Client: The target is a nucleotidyltransferase from Ignavibacterium album.

Target sequence: MKIDKEYILKFLRHNKNFLRKEFGVTEISLFGSFARGEETEDSDIDLFVDMPPDLHKLLSLIEFLENNLKRKIDIVRNREYLKQRLVRRIQEEKISA

Starting binder: SAIEEVEKELEELEKQKGDPKAMKKKMMKIARLIIKNKSFSPKFRKAARKLLKLVKREDPNKDSEFFADLAGDLAFLIAIEAEKQ

Predicted structure:
């Protein structure tokens, strides 16, 4: 099954209230190869997420997304001290759900 | 005690900041210690199993800050469990 950015964004948007209630997610954006349309069959799904610093919820969020999207999920949680180079790349290519 | 052993390993993890490869190894050790001791709360042990899976798959060369950021979250989780003991 081919997964692309439109499929991922539709899934995230459909589940926005669930993500907020269950994991405290207030914003979620796609970045990386899927956002650029450069993904391969082995590409990870890169997500930039606003949520509280709660490791249990973060780990549960990753598990939920991997179970539903069938791909490795790489989450960058938005936080004050992120490296500038990483932040700039994310901001340039992200697509908000 | 089991929580004191985990806390000791956490202190050693904090000394390894700046060395993502060493931090990865130590975080895996901490997660295994938590998983193996049934005296810890089920929620804590479940989080440790998920943490182990995440840490095992992450390449220490890909994101030098990944383990340092996660270590802070782990320290908070350990502190919550220690308060229950």
């Amino acid at each position: 099954m081919k997964i692309d950015k439109e499929y991922i964004l539709k899934f995230l948007r459909h589940n926005k209230n669930f993500l907020r209630k269950e994991f405290g997610v207030t914003e979620i954006s796609l970045f990386g190869s899927f956002a650029r349309g450069e993904e391969t069959e082995d590409s990870d799904i890169d997500l930039f997420v606003d949520m509280p610093p709660d490791l249990h919820k973060l780990l549960s969020l990753i598990e939920f997304l991997e179970n539903n999207l069938k791909r490795k999920i790489d989450i960058v949680r938005n936080r004050e001290y992120l490296k500038q180079r990483l932040v700039r790349r994310i901001q340039e290519e992200k697509i908000s759900a | 005690s089991a929580i004191e052993e985990v806390e000791k390993e956490l202190e050693e993890l904090e000394k390894q900041k700046g060395d993502p490869k060493a931090m990865k190894k130590k975080m895996m050790k901490i997660a295994r210690l938590i998983i193996k001791n049934k005296s810890f709360s089920p929620k804590f042990r479940k989080a440790a199993r998920k943490l182990l899976k995440l840490v095992k798959r992450e390449d220490p060369n890909k994101d030098s800050e990944f383990f340092a950021d996660l270590a802070g979250d782990l320290a908070f989780l350990i502190a919550i469990e220690a308060e229950k003991q």

Consultant: All structures and effects discussed here are predictions from a structural model, plausible but not verified by measurement.

Client: The first trial is D69N, in the binder's fourth helix. The starting design has no reliable pose, so D69 has no known partner. Would you expect this to destabilise the complex?

Consultant: No, the complex is likely stabilised, and by a large margin. N69 settles against the target's R79. An aspartate might seem the natural partner for arginine, so this contact doesn't explain the gain; perhaps a neutral amide is easier to bury. D69N becomes the baseline.

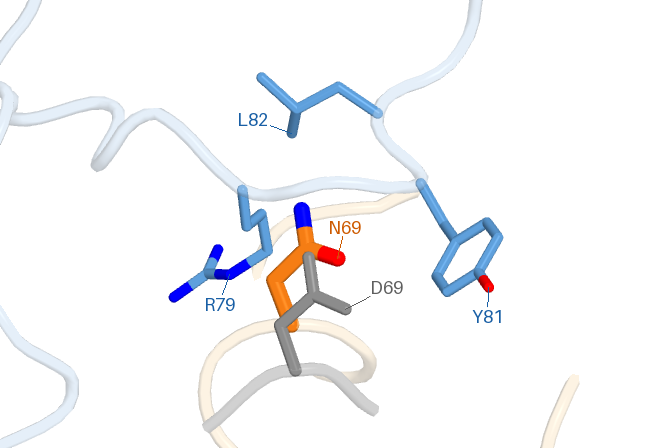
D69N beside target R79, Y81 and L82, with the old side chain in gray, the new one in orange and target residues in blue. These views use one predicted model apiece and draw its polar contacts as dashes; the description keeps to bonds found in a majority of the models.

Client: G72, in the same helix, has no lasting contact with the target. What does G72A do for engagement?

Consultant: Probably stronger engagement. A72 only grazes target R79, so the benefit may come from within the binder, since alanine supports a helix better than glycine. The baseline now includes G72A.

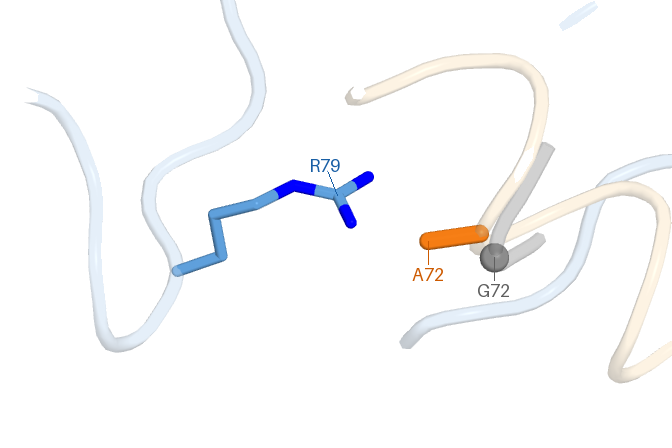
G72A near target R79.

Client: Binder D73 rests against target L55 and forms salt bridges with R77 and R79. Is the interaction likely to be reinforced by D73W?

Consultant: No, likely undermined, and severely. The binder adopts a different pose, with W73 against target L55 and L59. Hydrophobic contact apparently cannot replace a carboxylate paired with those arginines. D73 stays.

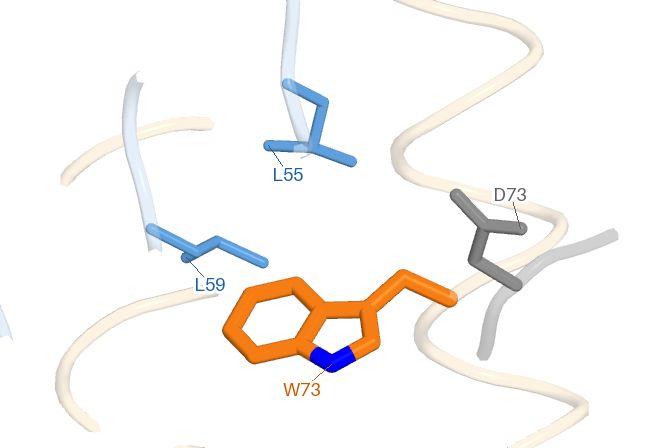
D73W with target L55 and L59, the old binder laid onto the new pose.

Client: K43, in the binder's third helix, lies against target H56. Any binding penalty from K43L?

Consultant: Yes, a large predicted penalty, and the binder no longer has a dependable pose. The site may need lysine's reach or polar tip, though that contact alone hardly explains so big a loss. We keep K43.

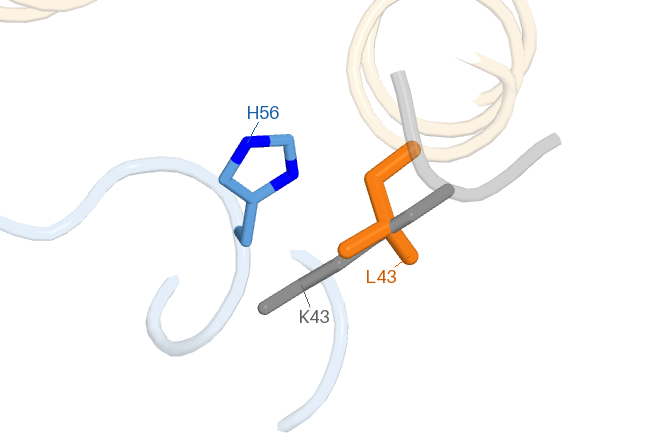
K43L with target H56.

Client: Binder E58, in a loop, has a salt bridge with target K72 but sits near the like-charged D74. E65, in the fourth helix, leans on target K83. How would E58L+E65D fare against the baseline?

Consultant: Likely better. L58 has no persistent target contact, while D65 forms salt bridges with target K83 and R85. The pose shifts, bringing binder F44, D63 and F66 to target L55, R89 and V76, respectively. Binder R57 and K62 escape repulsion from target K72, although K62 loses its bridge to D74. Better charge matching may explain the gain, but neither substitution can be credited alone. Both enter the baseline.

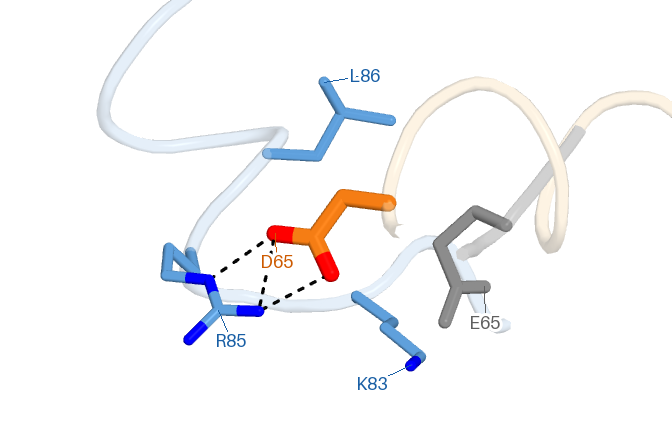
E65D with target K83, R85 and L86.

Client: K38 is in a binder loop and makes no regular contact with the target. Is this binder improved by K38P?

Consultant: It appears not; predicted binding hardly changes. P38 also stays clear of the target, and the loop seems to tolerate proline's rigidity. The baseline stands.

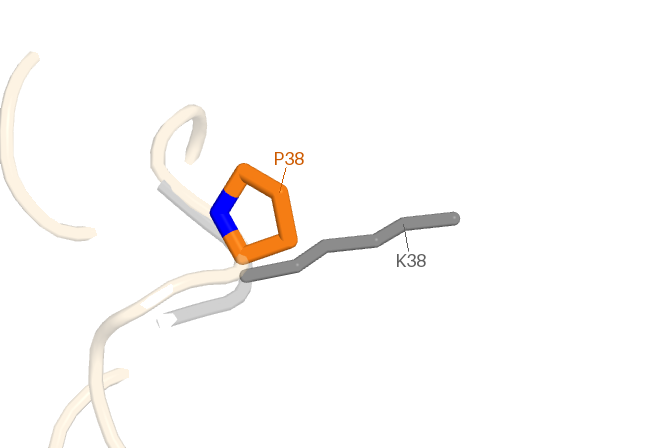
K38P, with no target residue close enough to draw.

Client: Another loop residue, binder D63, has a salt bridge with target R89. Would you expect D63K to destabilise the complex?

Consultant: No, stability likely stays about the same. K63 pairs with target D46 and D74 instead. With both acidic and basic groups in reach, either charge seems to find a partner. D63 is retained.

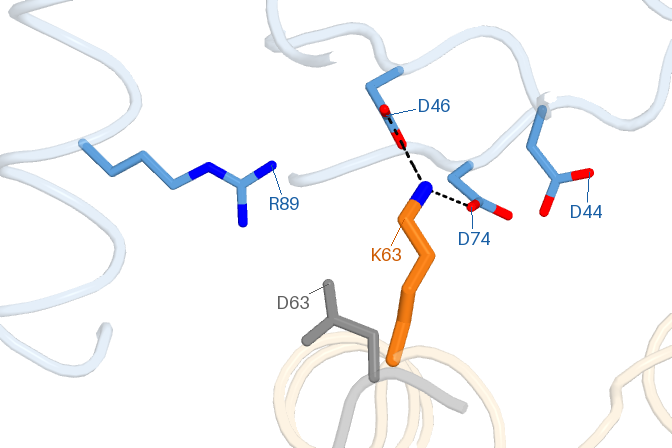
D63K with target D44, D46, D74 and R89.

Client: Binder A47, in the third helix, brushes target L55, H56 and L59. F76, in the fourth, brushes P53 and R77. Predict the consequence of A47T+F76I.

Consultant: Probably weaker engagement. T47 presses on target L55 and H56, hydrogen bonding to the latter, and I76 sits against P53. However, binder F44, D63 and F66 lose their hold on target L55, R89 and V76. Those losses may outweigh the local gains, though this trial can't separate the substitutions. Neither is kept.

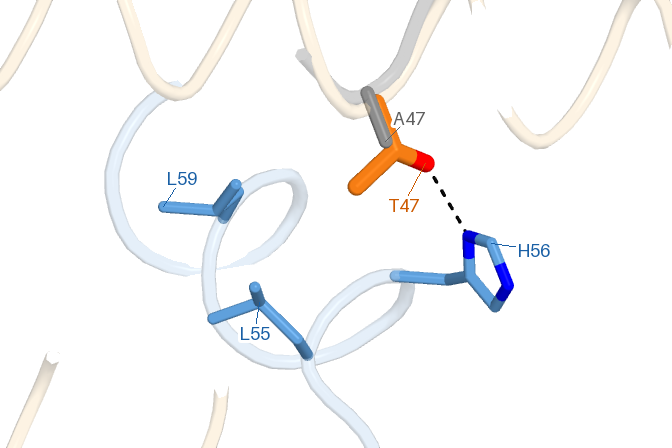
A47T with target L55, H56 and L59.

Client: Binder F66, in the fourth helix, lies on target V76. Is the interaction likely to be reinforced by F66V?

Consultant: No, likely undermined to a large degree. The pose shifts and V66 meets target D74, a poor match for a hydrophobic side chain. Binder F44 leaves target L55, and the bridges from binder K62 and D63 to target D44 and R89 break. Valine is probably too short to stand in for the ring. F66 remains.

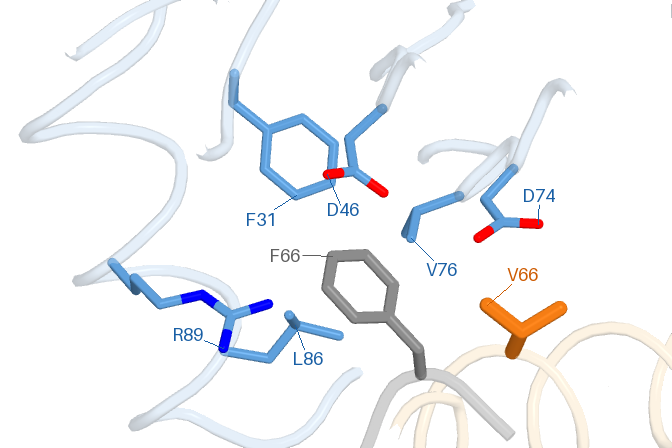
F66V with target F31, D46, D74, V76, L86 and R89.

Client: Back to binder A47 and its light touch on target L55, H56 and L59. Any binding penalty from A47T alone?

Consultant: Yes, a penalty is predicted. T47 again contacts L55 and hydrogen bonds to H56, but the pose moves, costing binder F44 its packing and K62 and D63 their original salt bridges. Even a modestly bigger side chain seems to push the binder out of register, which could also account for the result with A47T+F76I. A47 stays.

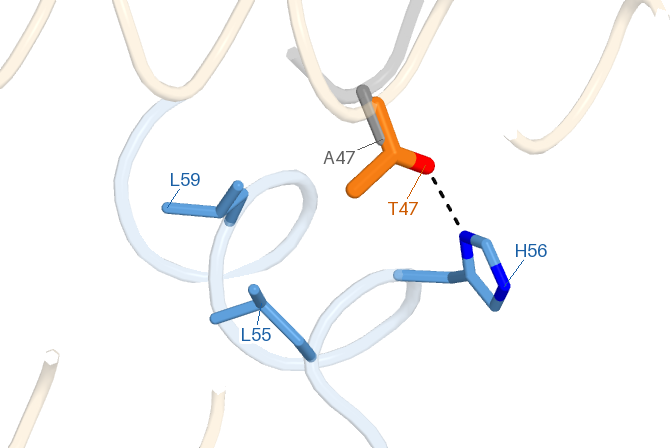
A47T on its own, with target L55, H56 and L59.

Client: R57, in the binder's third helix, forms a salt bridge with target E66 and lies along K72. How would a binder carrying R57S compare with the baseline?

Consultant: Likely far worse. S57 scarcely reaches K72, and the bridge to E66 is gone. The pose shifts, leaving binder D63 near the like-charged target D44 and D74. The long, positive arginine probably anchors this edge of the interface, and it is kept.

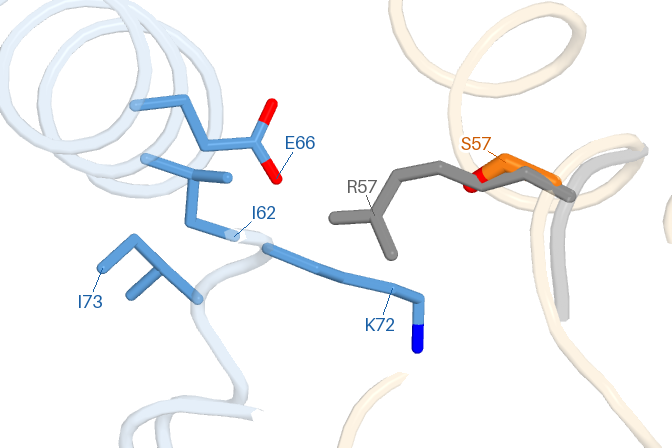
R57S with target I62, E66, K72 and I73.

Client: Starting again from R57, paired with target E66 and resting on K72, is the binder improved by R57W?

Consultant: It appears not; predicted binding worsens sharply, and no reliable pose emerges. With both a small and a bulky neutral replacement faring badly, arginine's charge and flexible reach seem to matter more than size. The baseline is unchanged.

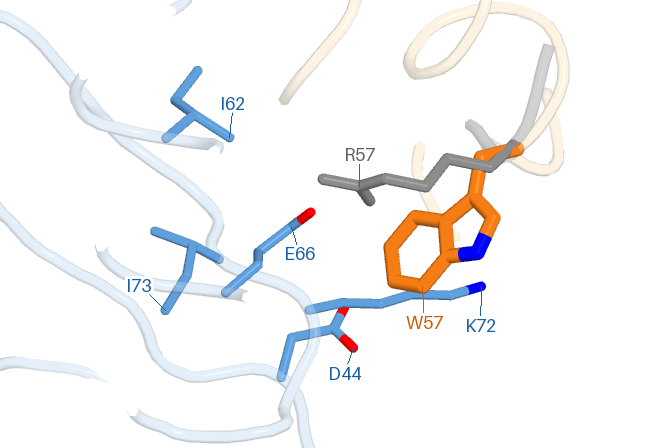
R57W with target D44, I62, E66, K72 and I73, the variant laid onto the earlier design's pose.

Client: Would you expect A47K, where the binder's alanine just meets target L55, H56 and L59, to destabilise the complex?

Consultant: Yes, the complex is likely much destabilised, with no trustworthy pose. Lysine would put bulk and charge into a snug, largely hydrophobic spot. As with threonine, the likely lesson is that there is little room, so alanine stays.

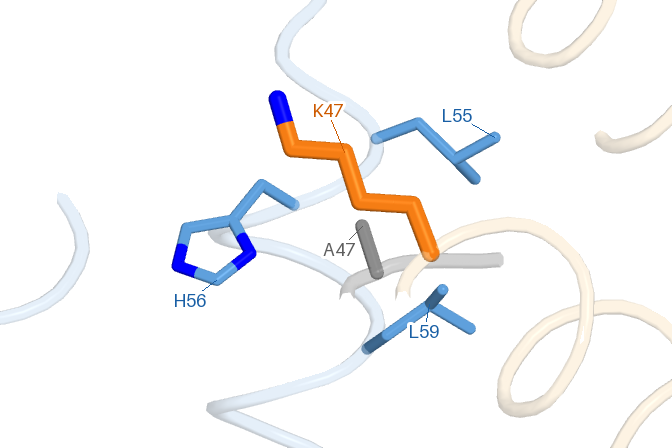
A47K with target L55, H56 and L59.

Client: Binder L54, in the third helix, skims target L59 and I62, while F66 rests on V76. What do you predict for L54V+F66V?

Consultant: Probably weaker engagement. In a shifted pose, V54 sits against target I62, V66 only grazes D74 and I75, and binder N69 gains a hydrogen bond to the backbone of target R77. Binder F44, K62 and D63 lose their partners, as with F66V alone. The drop is smaller this time, so L54V may soften it, but neither substitution is adopted.

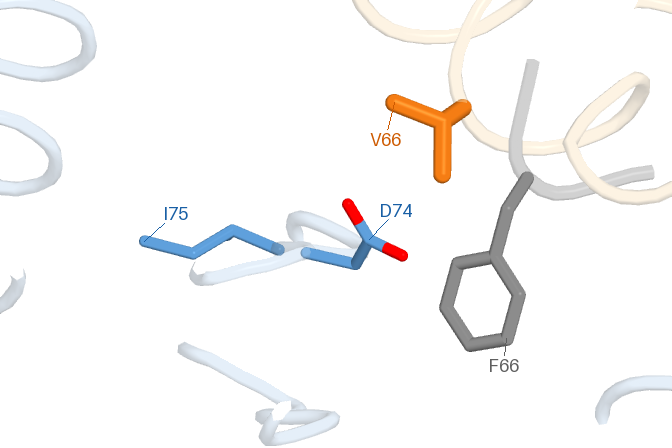
F66V with target D74 and I75, the old binder laid onto the new pose.

Client: Binder R57 contacts target E66 and K72, and F76 lightly touches P53 and R77. Is the interaction likely to be reinforced by R57S+F76I?

Consultant: No, likely undermined. S57 again gives up the bridge to target E66, while I76 nestles against P53. The setback is milder than with R57S alone, so I76 may compensate in part, though that doesn't show it would help by itself. The baseline holds.

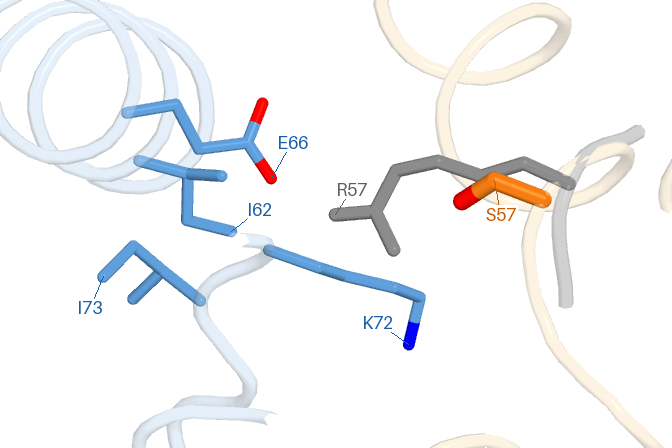
R57S, from R57S+F76I, with target I62, E66, K72 and I73.

Client: Binder A72 makes only glancing contact with target R79. Any binding penalty from A72M?

Consultant: None predicted, and no bonus either. M72 touches R79 just as lightly. Methionine also suits a helix, which fits the idea that replacing glycine matters more than what the side chain reaches. We stay with A72.

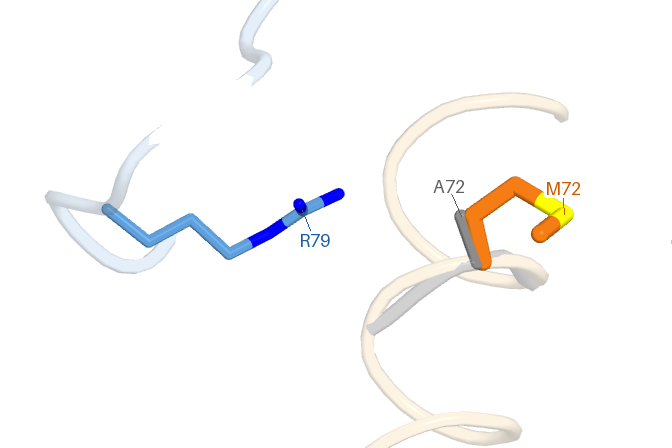
A72M near target R79.

Client: Binder L54 skims target L59 and I62, and L77, in the fourth helix, tucks against P53, D54, L55 and L58. How would L54I+L77N fare against the baseline?

Consultant: Likely worse. I54 fits more closely against target L59 and I62. N77 hydrogen bonds to the backbone of P53 and L55 and still leans on L55, but no longer on L58. Binder K50 also loses its hydrogen bond to target S60. I suspect the polar residue in a hydrophobic patch, though the substitutions aren't tested separately. Both are dropped.

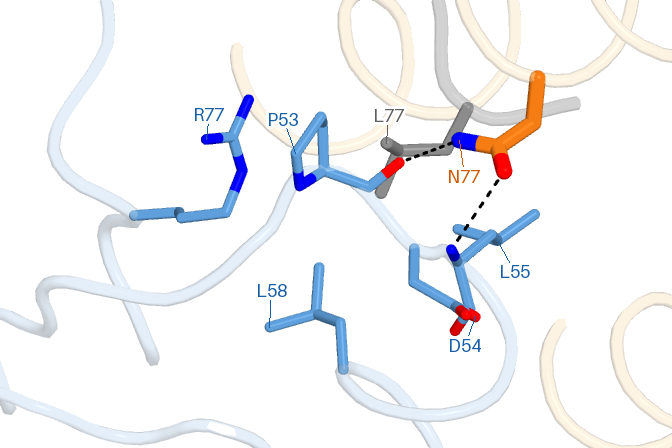
L77N with target P53, D54, L55, L58 and R77.

Client: Binder N69 now hydrogen bonds to target R79 through both backbone and side chain, and rests on L86. L77 covers target P53, D54, L55 and L58. Is this binder improved by N69E+L77D?

Consultant: It appears not; predicted binding worsens. The pose shifts, and E69 forms a salt bridge with R79 but leaves L86. D77 keeps only L55, packing there and hydrogen bonding to its backbone. Burying a charge in leucine's place is probably costly, and position 69 has already favored an amide over an acid, so either could be responsible. Neither is carried forward.

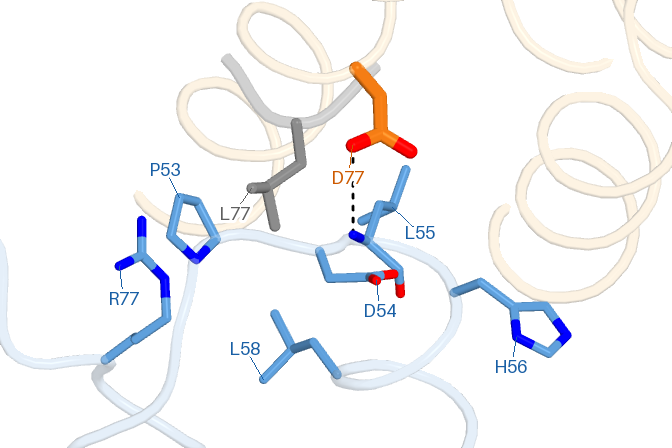
L77D with target P53, D54, L55, H56, L58 and R77.

Client: Which design comes out best overall?

Consultant: The baseline carrying E58L+E65D+D69N+G72A. It is predicted to bind far better than the starting design, and its modelled interface is well defined.

Final binder: SAIEEVEKELEELEKQKGDPKAMKKKMMKIARLIIKNKSFSPKFRKAARKLLKLVKRLDPNKDSDFFANLAADLAFLIAIEAEKQ

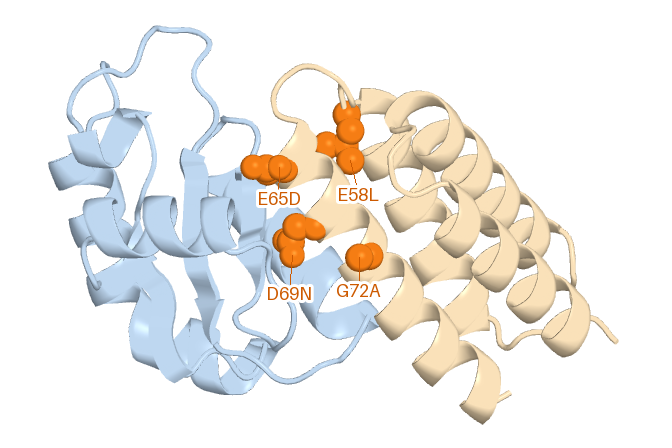
The final complex, with the target in pale blue, the binder in pale orange and side chains that differ from the start as orange spheres.

Client: What does this target want from a binder?

Consultant: The predictions favor hydrophobic packing surrounded by matched charges. Binder F44, L77 and I78 gather around target L55, and position 66 does best with a large ring against target V76. Position 47 should stay small.

The target's basic stretch suits aspartate at binder 73, for R77 and R79, and at 65, for K83 and R85, with a neutral amide at 69 for R79. On the other side, binder R57 pairs with target E66, K50 with E63 and K62 with D44, while K43 and E81 contact H56. Position 72 seems to need only a good helix former, and 38 and 63 tolerate the changes tried.

The predictions argue against replacing K43, R57 or D73 with hydrophobic residues, shortening R57 or F66, enlarging A47 and, less certainly, making L77 polar. A new hydrogen bond or salt bridge seems to be worth little if it pulls the rest of the interface out of place.